# Shaping a nanobody against ribosome-binding factor A

Target, ribosome-binding factor A from the Parcubacteria group: MSHHQEKLESLIMQLTAEFLERKSPPSQLVTVISCNLSSDSQTVNIGLSIFPESAGAQTLIEIQKLARRLRFELGEKIRSKKIPAVHFTLQTHPLIEEINEKR

Starting binder, a nanobody of 113 residues: QVQLVESGGGLVQPGRSLRLSCAASGYTIRYLLMAWYRQAPGKQRELVASIFSRGLTLYADSVKGRFTISRDNGKNTVYLQMNSLKPEDTAVYYCNVGNTNYWGQGTQVTVSS

Predicted starting complex, target first:
């Protein structure tokens, strides 16, 4: 991954975290735990941890409806001709996974 | 460009405390997952503690009750308070932001009598 792509990926991660903090209900913790920009910068895969986990699948569905709005906001702040299409996935934080395995 | 600078390590006797700092520059950590990892000689790097944007903290079992991760958004800095240190805590400690593969030099913690 080039130095330019690393900077772009980091900026996308920061802006996404800020966006989701604004759009998420106060009762739910939605956290970016991975952000992987494709080598051609056409797509970005954003892994989310959602707490409580019981709400995760439904909350992801609602967040995916916001992907175009996020991409628009990225376009306003990124000085690149390529604004990636945003794709969200649900992921489990490793230390949460350890807790779940004990049960 | 994102930079994470760890500091506060040292040589201490078992049972003592250290406070590590991770100063971030290049972007704001306020809304990000921040974490501490450690790597002992001959071992794989392991996740030690995480702090979520709204203050939820998670710890590896080996440090739970002894270590406390915290964040000062005003200073754009993450801390690791390490109490009741044991020789098995000897490692290089790194902070990390989210899913970046960027790793700095870290800060050495050595617990030895």
């Amino acid at each position: 991954m080039s130095h330019h792509q690393e900077k772009l990926e980091s900026l996308i991660m920061q802006l996404t975290a800020e966006f989701l903090e604004r759009k998420s209900p106060p009762s739910q913790l939605v956290t970016v735990i991975s952000c992987n920009l494709s080598s051609d910068s056409q797509t970005v895969n954003i892994g989310l941890s959602i707490f409580p986990e019981s709400a995760g699948a439904q909350t992801l569905i609602e967040i995916q409806k916001l992907a175009r709005r996020l991409r628009f906001e990225l376009g306003e702040k990124i000085r690149s001709k390529k604004i990636p299409a945003v794709h969200f996935t649900l992921q489990t934080h490793p230390l949460i996974e350890e807790i779940n395995e004990k049960r | 460009q994102v930079q994470l600078v760890e500091s506060g390590g040292g040589l201490v006797q078992p049972g003592r405390s250290l406070r590590l700092s991770c100063a971030a520059s290049g972007y704001t950590i306020r809304y990000l997952l921040m974490a501490w990892y450690r790597q002992a000689p001959g071992k794989q790097r392991e996740l030690v503690a995480s702090i979520f944007s709204r203050g939820l903290t998670l710890y590896a079992d080996s440090v739970k009750g002894r270590f406390t991760i915290s964040r000062d958004n005003g200073k754009n800095t993450v801390y690791l308070q390490m109490n009741s240190l044991k020789p098995e805590d000897t490692a290089v400690y790194y902070c990390n932001v989210g899913n970046t593969n960027y790793w700095g030099q870290g800060t050495q913690v050595t617990v030895s009598s």

At the outset, the binder's CDR1 loop lies against a target helix bearing Met13, Gln14, Ala17 and Glu21. CDR2 covers the target's strand residues Leu29 and Thr31 and, with the neighbouring framework, the stretch from His93 to Ile96. Residues are numbered sequentially along each chain, not by an antibody scheme. All structures and effects on binding are computed predictions, not measurements.

## CDR3 and the target's amino-terminal end

Q: With arginine in place of Asn101, does the binder hold on to the target more tightly?

A: Seemingly yes; its predicted grip tightens. The CDR3 asparagine has no stable partner, whereas arginine forms a salt bridge with target Glu9, rests against Met1 and hydrogen-bonds to Asn36. Its length and positive charge probably let it use an acidic group that was out of reach. The swap enters the running best.

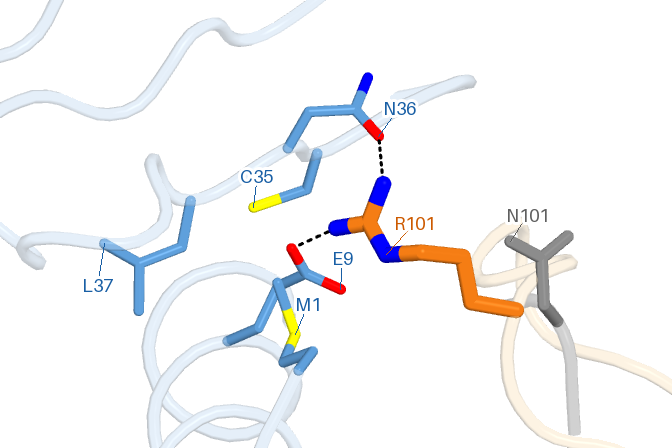
Arginine (orange) in place of binder Asn101 (gray), with target Met1, Glu9 and Asn36 among the residues in blue. Dashes in these pictures mark polar contacts in a single prediction; only those that persist from model to model count as bonds in the text.

## CDR2 and its CDR1 neighbours

Q: Do glutamine in place of binder Leu32 and valine in place of Phe52 together favour binding or disfavour it?

A: They disfavour it in the prediction. Leucine sits against target Met13, which polar glutamine only grazes. Valine keeps target Leu29 and reaches Leu95, but lacks the ring's contacts with Thr31, Phe51 and His93. Both swaps give up nonpolar packing, so either could be responsible. Neither is kept.

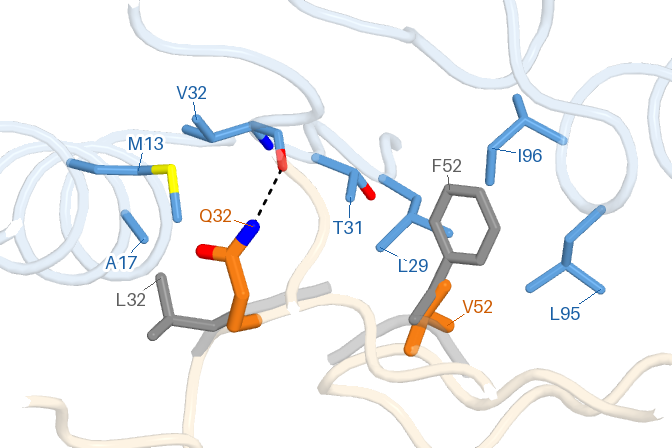
Glutamine in place of binder Leu32 and valine in place of Phe52, with target Met13, Leu29, Thr31 and Leu95.

Q: Should phenylalanine in place of binder Leu58 be considered a gain-of-binding swap?

A: No, it is predicted to lose binding. The CDR2 leucine nestles against target His93, Leu95 and Ile96, while the ring meets Leu95 and Ile99. Binder Ser50 also loses its hydrogen bond to target His93. The broad ring seems a poorer shape for this spot, and leucine stays.

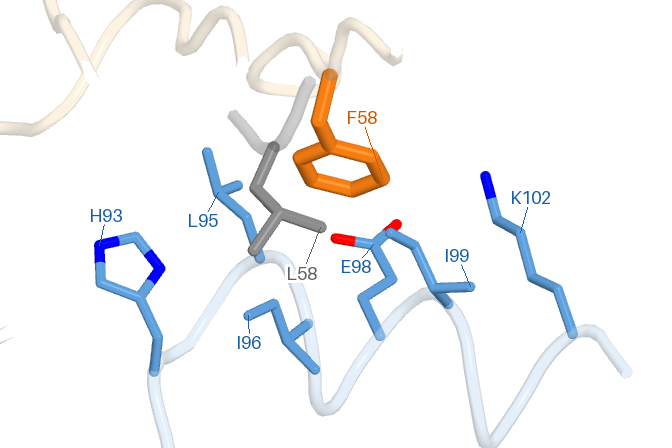
Phenylalanine in place of binder Leu58, with target His93, Leu95, Ile96 and Ile99.

Q: Would tyrosine in place of binder Arg54 be an affinity-maturing change?

A: No, computed affinity stays about flat. Tyrosine gives up the salt bridge to target Glu21 and a hydrogen bond to the Pro26 backbone, yet still lies against Leu29. Covering that leucine may matter more than carrying a charge. The running best keeps arginine.

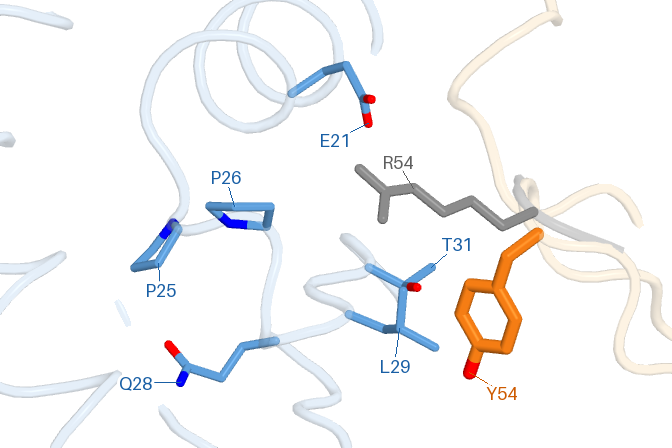
Tyrosine in place of binder Arg54, with target Glu21, Pro26 and Leu29.

Q: With alanine in place of Leu33 and tyrosine in place of Phe52, does the binder hold on more tightly?

A: Seemingly not; its modelled grip loosens sharply. Alanine loses leucine's packing against target Ile33 and His93. Tyrosine retains most of phenylalanine's partners, dropping target Phe51 and adding a hydrogen bond to Ser49. This step alone cannot divide the cost between the swaps, and both are dropped.

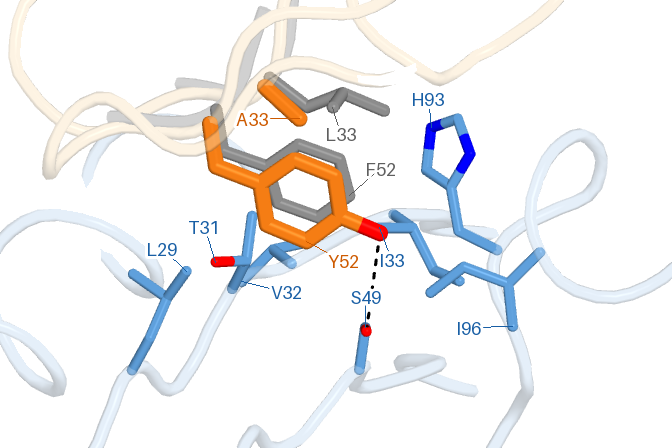
Alanine in place of binder Leu33 and tyrosine in place of Phe52, with target Thr31, Ile33, Ser49 and His93.

## The rim of the interface

Q: Does arginine in place of binder Tyr59 favour binding or disfavour it?

A: Neither, the prediction suggests. Both side chains merely brush target Leu95 from the edge of CDR2, and the new charge finds no partner. Tyrosine stays.

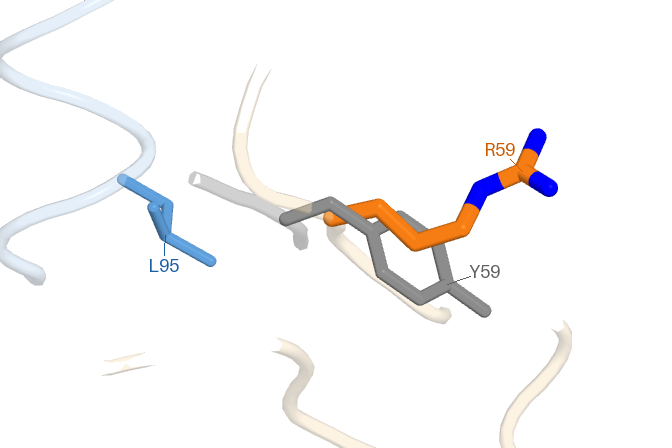
Arginine in place of binder Tyr59, with target Leu95.

Q: Should isoleucine in place of binder Tyr59 be considered a gain-of-binding swap?

A: No, it is neutral for predicted binding and is not kept. A branched nonpolar residue could suit target Leu95, but isoleucine makes the same glancing contact as tyrosine. The position is probably too peripheral for its chemistry to count for much.

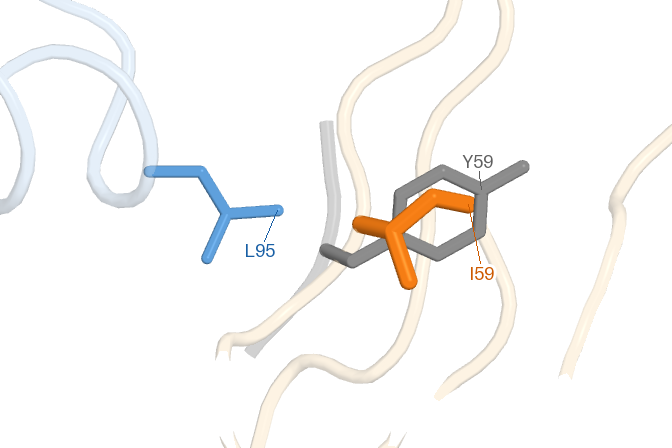
Isoleucine in place of binder Tyr59, with target Leu95.

Q: Would lysine in place of binder Tyr102 mature affinity?

A: No, expected affinity hardly moves. The CDR3 tyrosine leans on target Glu6. Lysine carries the complementary charge but only skims that glutamate, forming no salt bridge. The running best is unchanged.

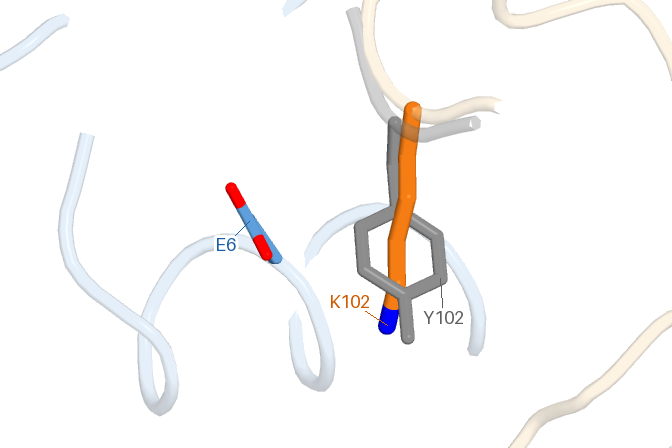
Lysine in place of binder Tyr102, with target Glu6.

## The loops across the target's helix and strands

Q: With lysine in place of Tyr31, does the binder hold on more tightly?

A: Seemingly not; its predicted grip is far looser. Like the CDR1 tyrosine, lysine lies along target Ala17, Glu18 and Glu21, and it even adds a salt bridge to Glu21. Elsewhere, however, binder Thr28 loses its backbone hydrogen bond to target Gln14, and CDR2 loses some packing against target His93 and Phe51. Lysine may pull the loops out of position, though the contacts do not fully explain so large a drop. Tyrosine stays.

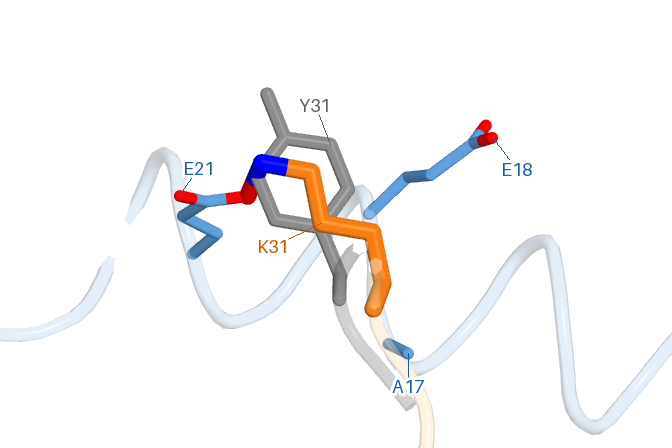
Lysine in place of binder Tyr31, with target Ala17, Glu18 and Glu21.

Q: Do phenylalanine in place of binder Leu56 and alanine in place of Gly98 together favour binding or disfavour it?

A: They favour it, as modelled. In CDR2, phenylalanine offers a broader surface to the same partners, target Leu29 and Phe51. In CDR3, glycine scarcely reaches target Ile33 and Ser34, whereas alanine settles against Met13 and Ile33. Binder Ser53 also gains a hydrogen bond to the backbone of target Val30. Fuller nonpolar packing is a plausible cause, though neither swap can be credited alone. Both join the running best.

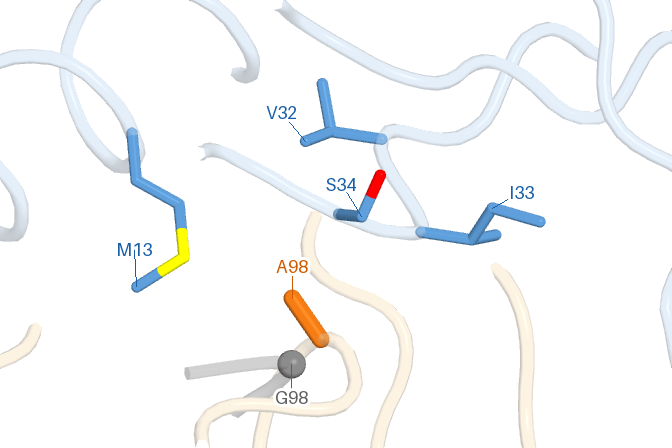
Alanine in place of binder Gly98, with target Met13, Val32, Ile33 and Ser34.

Q: Should the binder with threonine in place of Ser50 and asparagine in place of Ser53 be considered a gain-of-binding variant?

A: No, computed binding is much the same. Threonine preserves the hydrogen bond and packing with target His93. Asparagine still bonds to target Thr31 and the Val30 backbone, and also reaches Glu21. These polar residues seem largely to repeat what the serines do, and the serines remain.

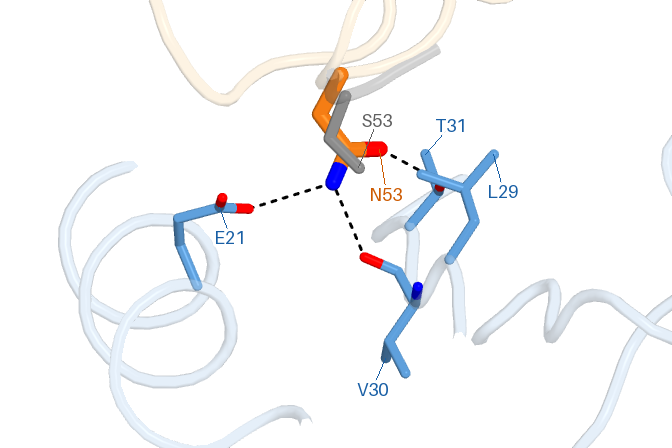
Asparagine in place of binder Ser53, with target Glu21, Val30 and Thr31.

Q: Would phenylalanine in place of binder Tyr102 be an affinity-maturing change?

A: No, predicted affinity stays roughly level. Either ring rests against target Glu6, suggesting that the hydroxyl contributes little. The swap is not carried forward.

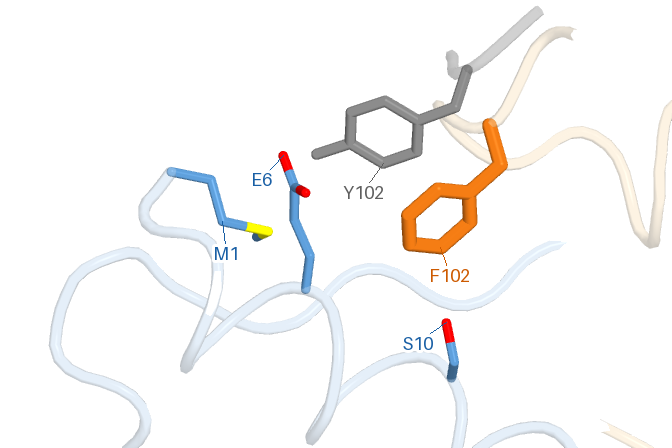
Phenylalanine in place of binder Tyr102, with target Met1, Glu6 and Ser10.

Q: With histidine in place of Phe56, does the binder hold on more tightly?

A: Seemingly not; its computed grip loosens. Phenylalanine covers target Leu29 and Phe51, while histidine loses Phe51 and only grazes Leu29. A smaller, more polar ring appears ill suited to this hydrophobic patch, so phenylalanine stays.

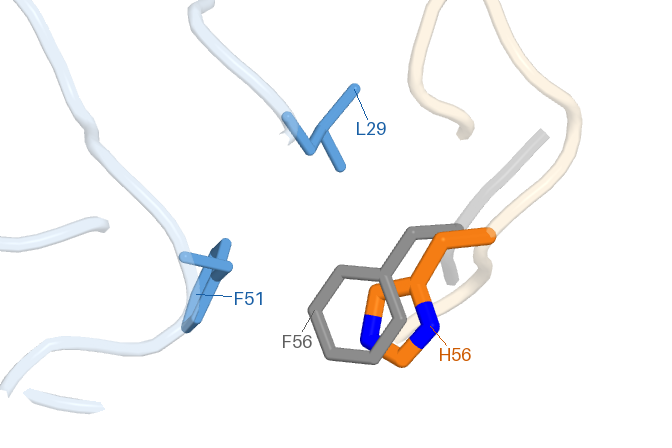
Histidine in place of binder Phe56, with target Leu29 and Phe51.

## CDR1 and the adjoining tip of CDR2

Q: Does alanine in place of binder Leu33, on its own, favour binding or disfavour it?

A: It is predicted to disfavour it. Leucine spans target Ile33 and His93, and its backbone hydrogen-bonds with that of target Val32. Alanine is left with faint contacts to target Thr31 and Val32. Leucine's bulk probably helps seat the loop, which suggests that its removal also contributes to the drop seen alongside tyrosine at binder position 52. Leucine is retained.

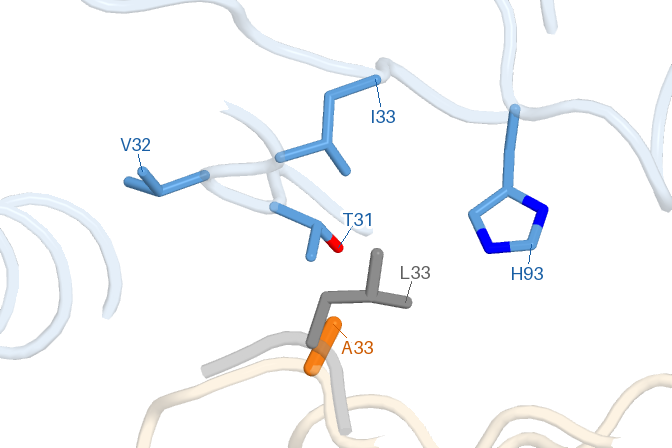
Alanine in place of binder Leu33, with target Thr31, Val32, Ile33 and His93.

Q: Should phenylalanine in place of binder Leu32 be considered a gain-of-binding swap?

A: No, it loses a great deal of predicted binding. The ring keeps leucine's contacts with target Met13 and Ala17 and adds Gln14, but binder Ser53 loses hydrogen bonds to target Val30 and Thr31. The extra bulk may wedge the neighbouring surfaces apart. The swap is dropped.

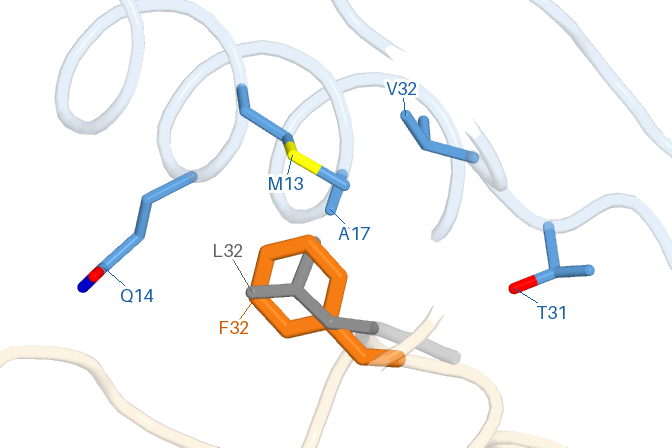
Phenylalanine in place of binder Leu32, with target Met13, Gln14, Ala17 and Thr31.

Q: Would glycine in place of binder Tyr31 mature affinity?

A: No, modelled affinity stays about flat. The ring's packing on target Ala17, Glu18 and Glu21 disappears, as does the salt bridge from binder Arg54. In exchange, glycine forms a backbone hydrogen bond with target Val32, and binder Thr28 and Arg30 reach target Glu18 and Glu21 respectively. These gains may offset the losses, so lysine's earlier penalty probably reflects more than a missing ring. The running best keeps tyrosine.

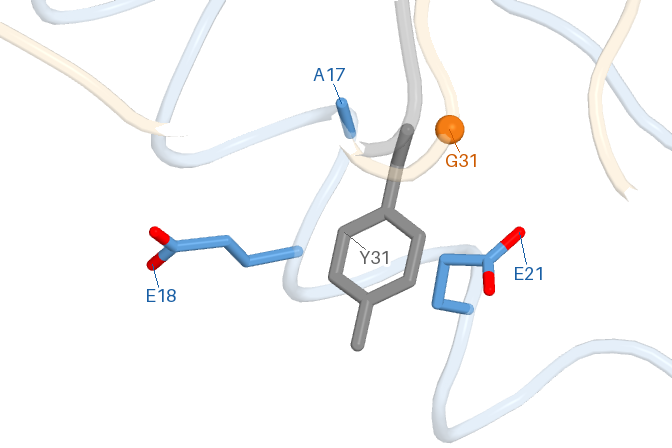
Glycine in place of binder Tyr31, with target Ala17, Glu18 and Glu21.

Q: With leucine in place of Tyr27, does the binder hold on more tightly?

A: Seemingly yes; the predicted grip is firmer. Tyrosine touches target Met13, while leucine fits against both Ser10 and Met13. The more compact side chain may sit better along the helix, although CDR3 gives up some packing on target Met13 and Glu6, so the contacts explain the gain only partly. The swap enters the running best.

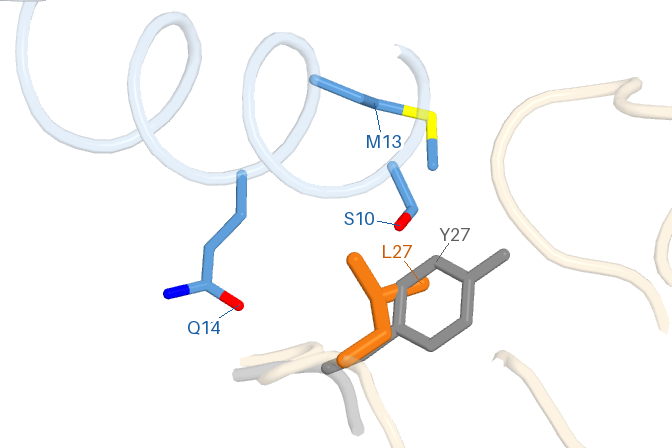
Leucine in place of binder Tyr27, with target Ser10, Met13 and Gln14.

Q: Does serine in place of binder Arg54 favour binding or disfavour it?

A: It disfavours it, by computation. Serine loses the salt bridge to target Glu21 and the hydrogen bonds to the Pro26 and Gln28 backbones, and it hardly reaches Leu29. Since uncharged tyrosine is tolerated in an earlier step, lost reach and packing seem likelier causes than lost charge alone. Arginine stays.

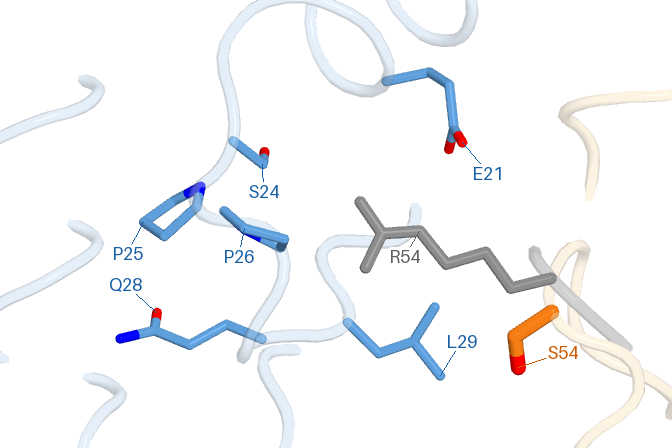
Serine in place of binder Arg54, with target Glu21, Pro26, Gln28 and Leu29.

## The whole interface

The best design overall: QVQLVESGGGLVQPGRSLRLSCAASGLTIRYLLMAWYRQAPGKQRELVASIFSRGFTLYADSVKGRFTISRDNGKNTVYLQMNSLKPEDTAVYYCNVANTRYWGQGTQVTVSS

It carries leucine in place of Tyr27, phenylalanine in place of Leu56, alanine in place of Gly98 and arginine in place of Asn101. Its predicted binding is far better than the starting nanobody's, and its interface is modelled with confidence.

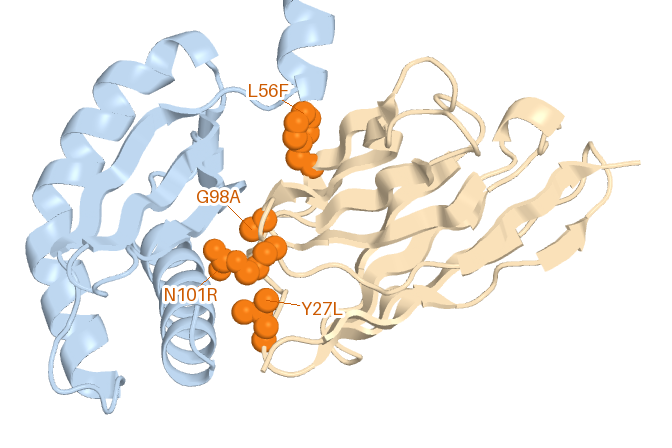
The final complex, with the target pale blue, the binder pale orange and side chains that differ from the start as orange spheres.

The predictions favour a closely fitted nonpolar centre. Binder Leu27 and Leu32 meet the target helix around Met13, and binder Leu33 and Leu58 cover target Ile33, His93, Leu95 and Ile96. Phenylalanines at binder positions 52 and 56 suit the strand surface around target Phe51. Binder Ala98 fits against target Ile33, though its benefit is seen only together with Phe56.

Around that centre, they favour arginine at binder position 101 to pair with target Glu9, and a large side chain at 54 that reaches target Leu29. Small hydrogen-bonding residues suit binder positions 50 and 53, while 59 and 102 tolerate the swaps tried.

The binder changes to avoid, on these predictions, are phenylalanine at 32 or 58, very short side chains at 33 or 54, histidine at 56 and lysine at 31. A new contact or salt bridge is not enough in itself, and should be weighed against what the rest of the interface loses.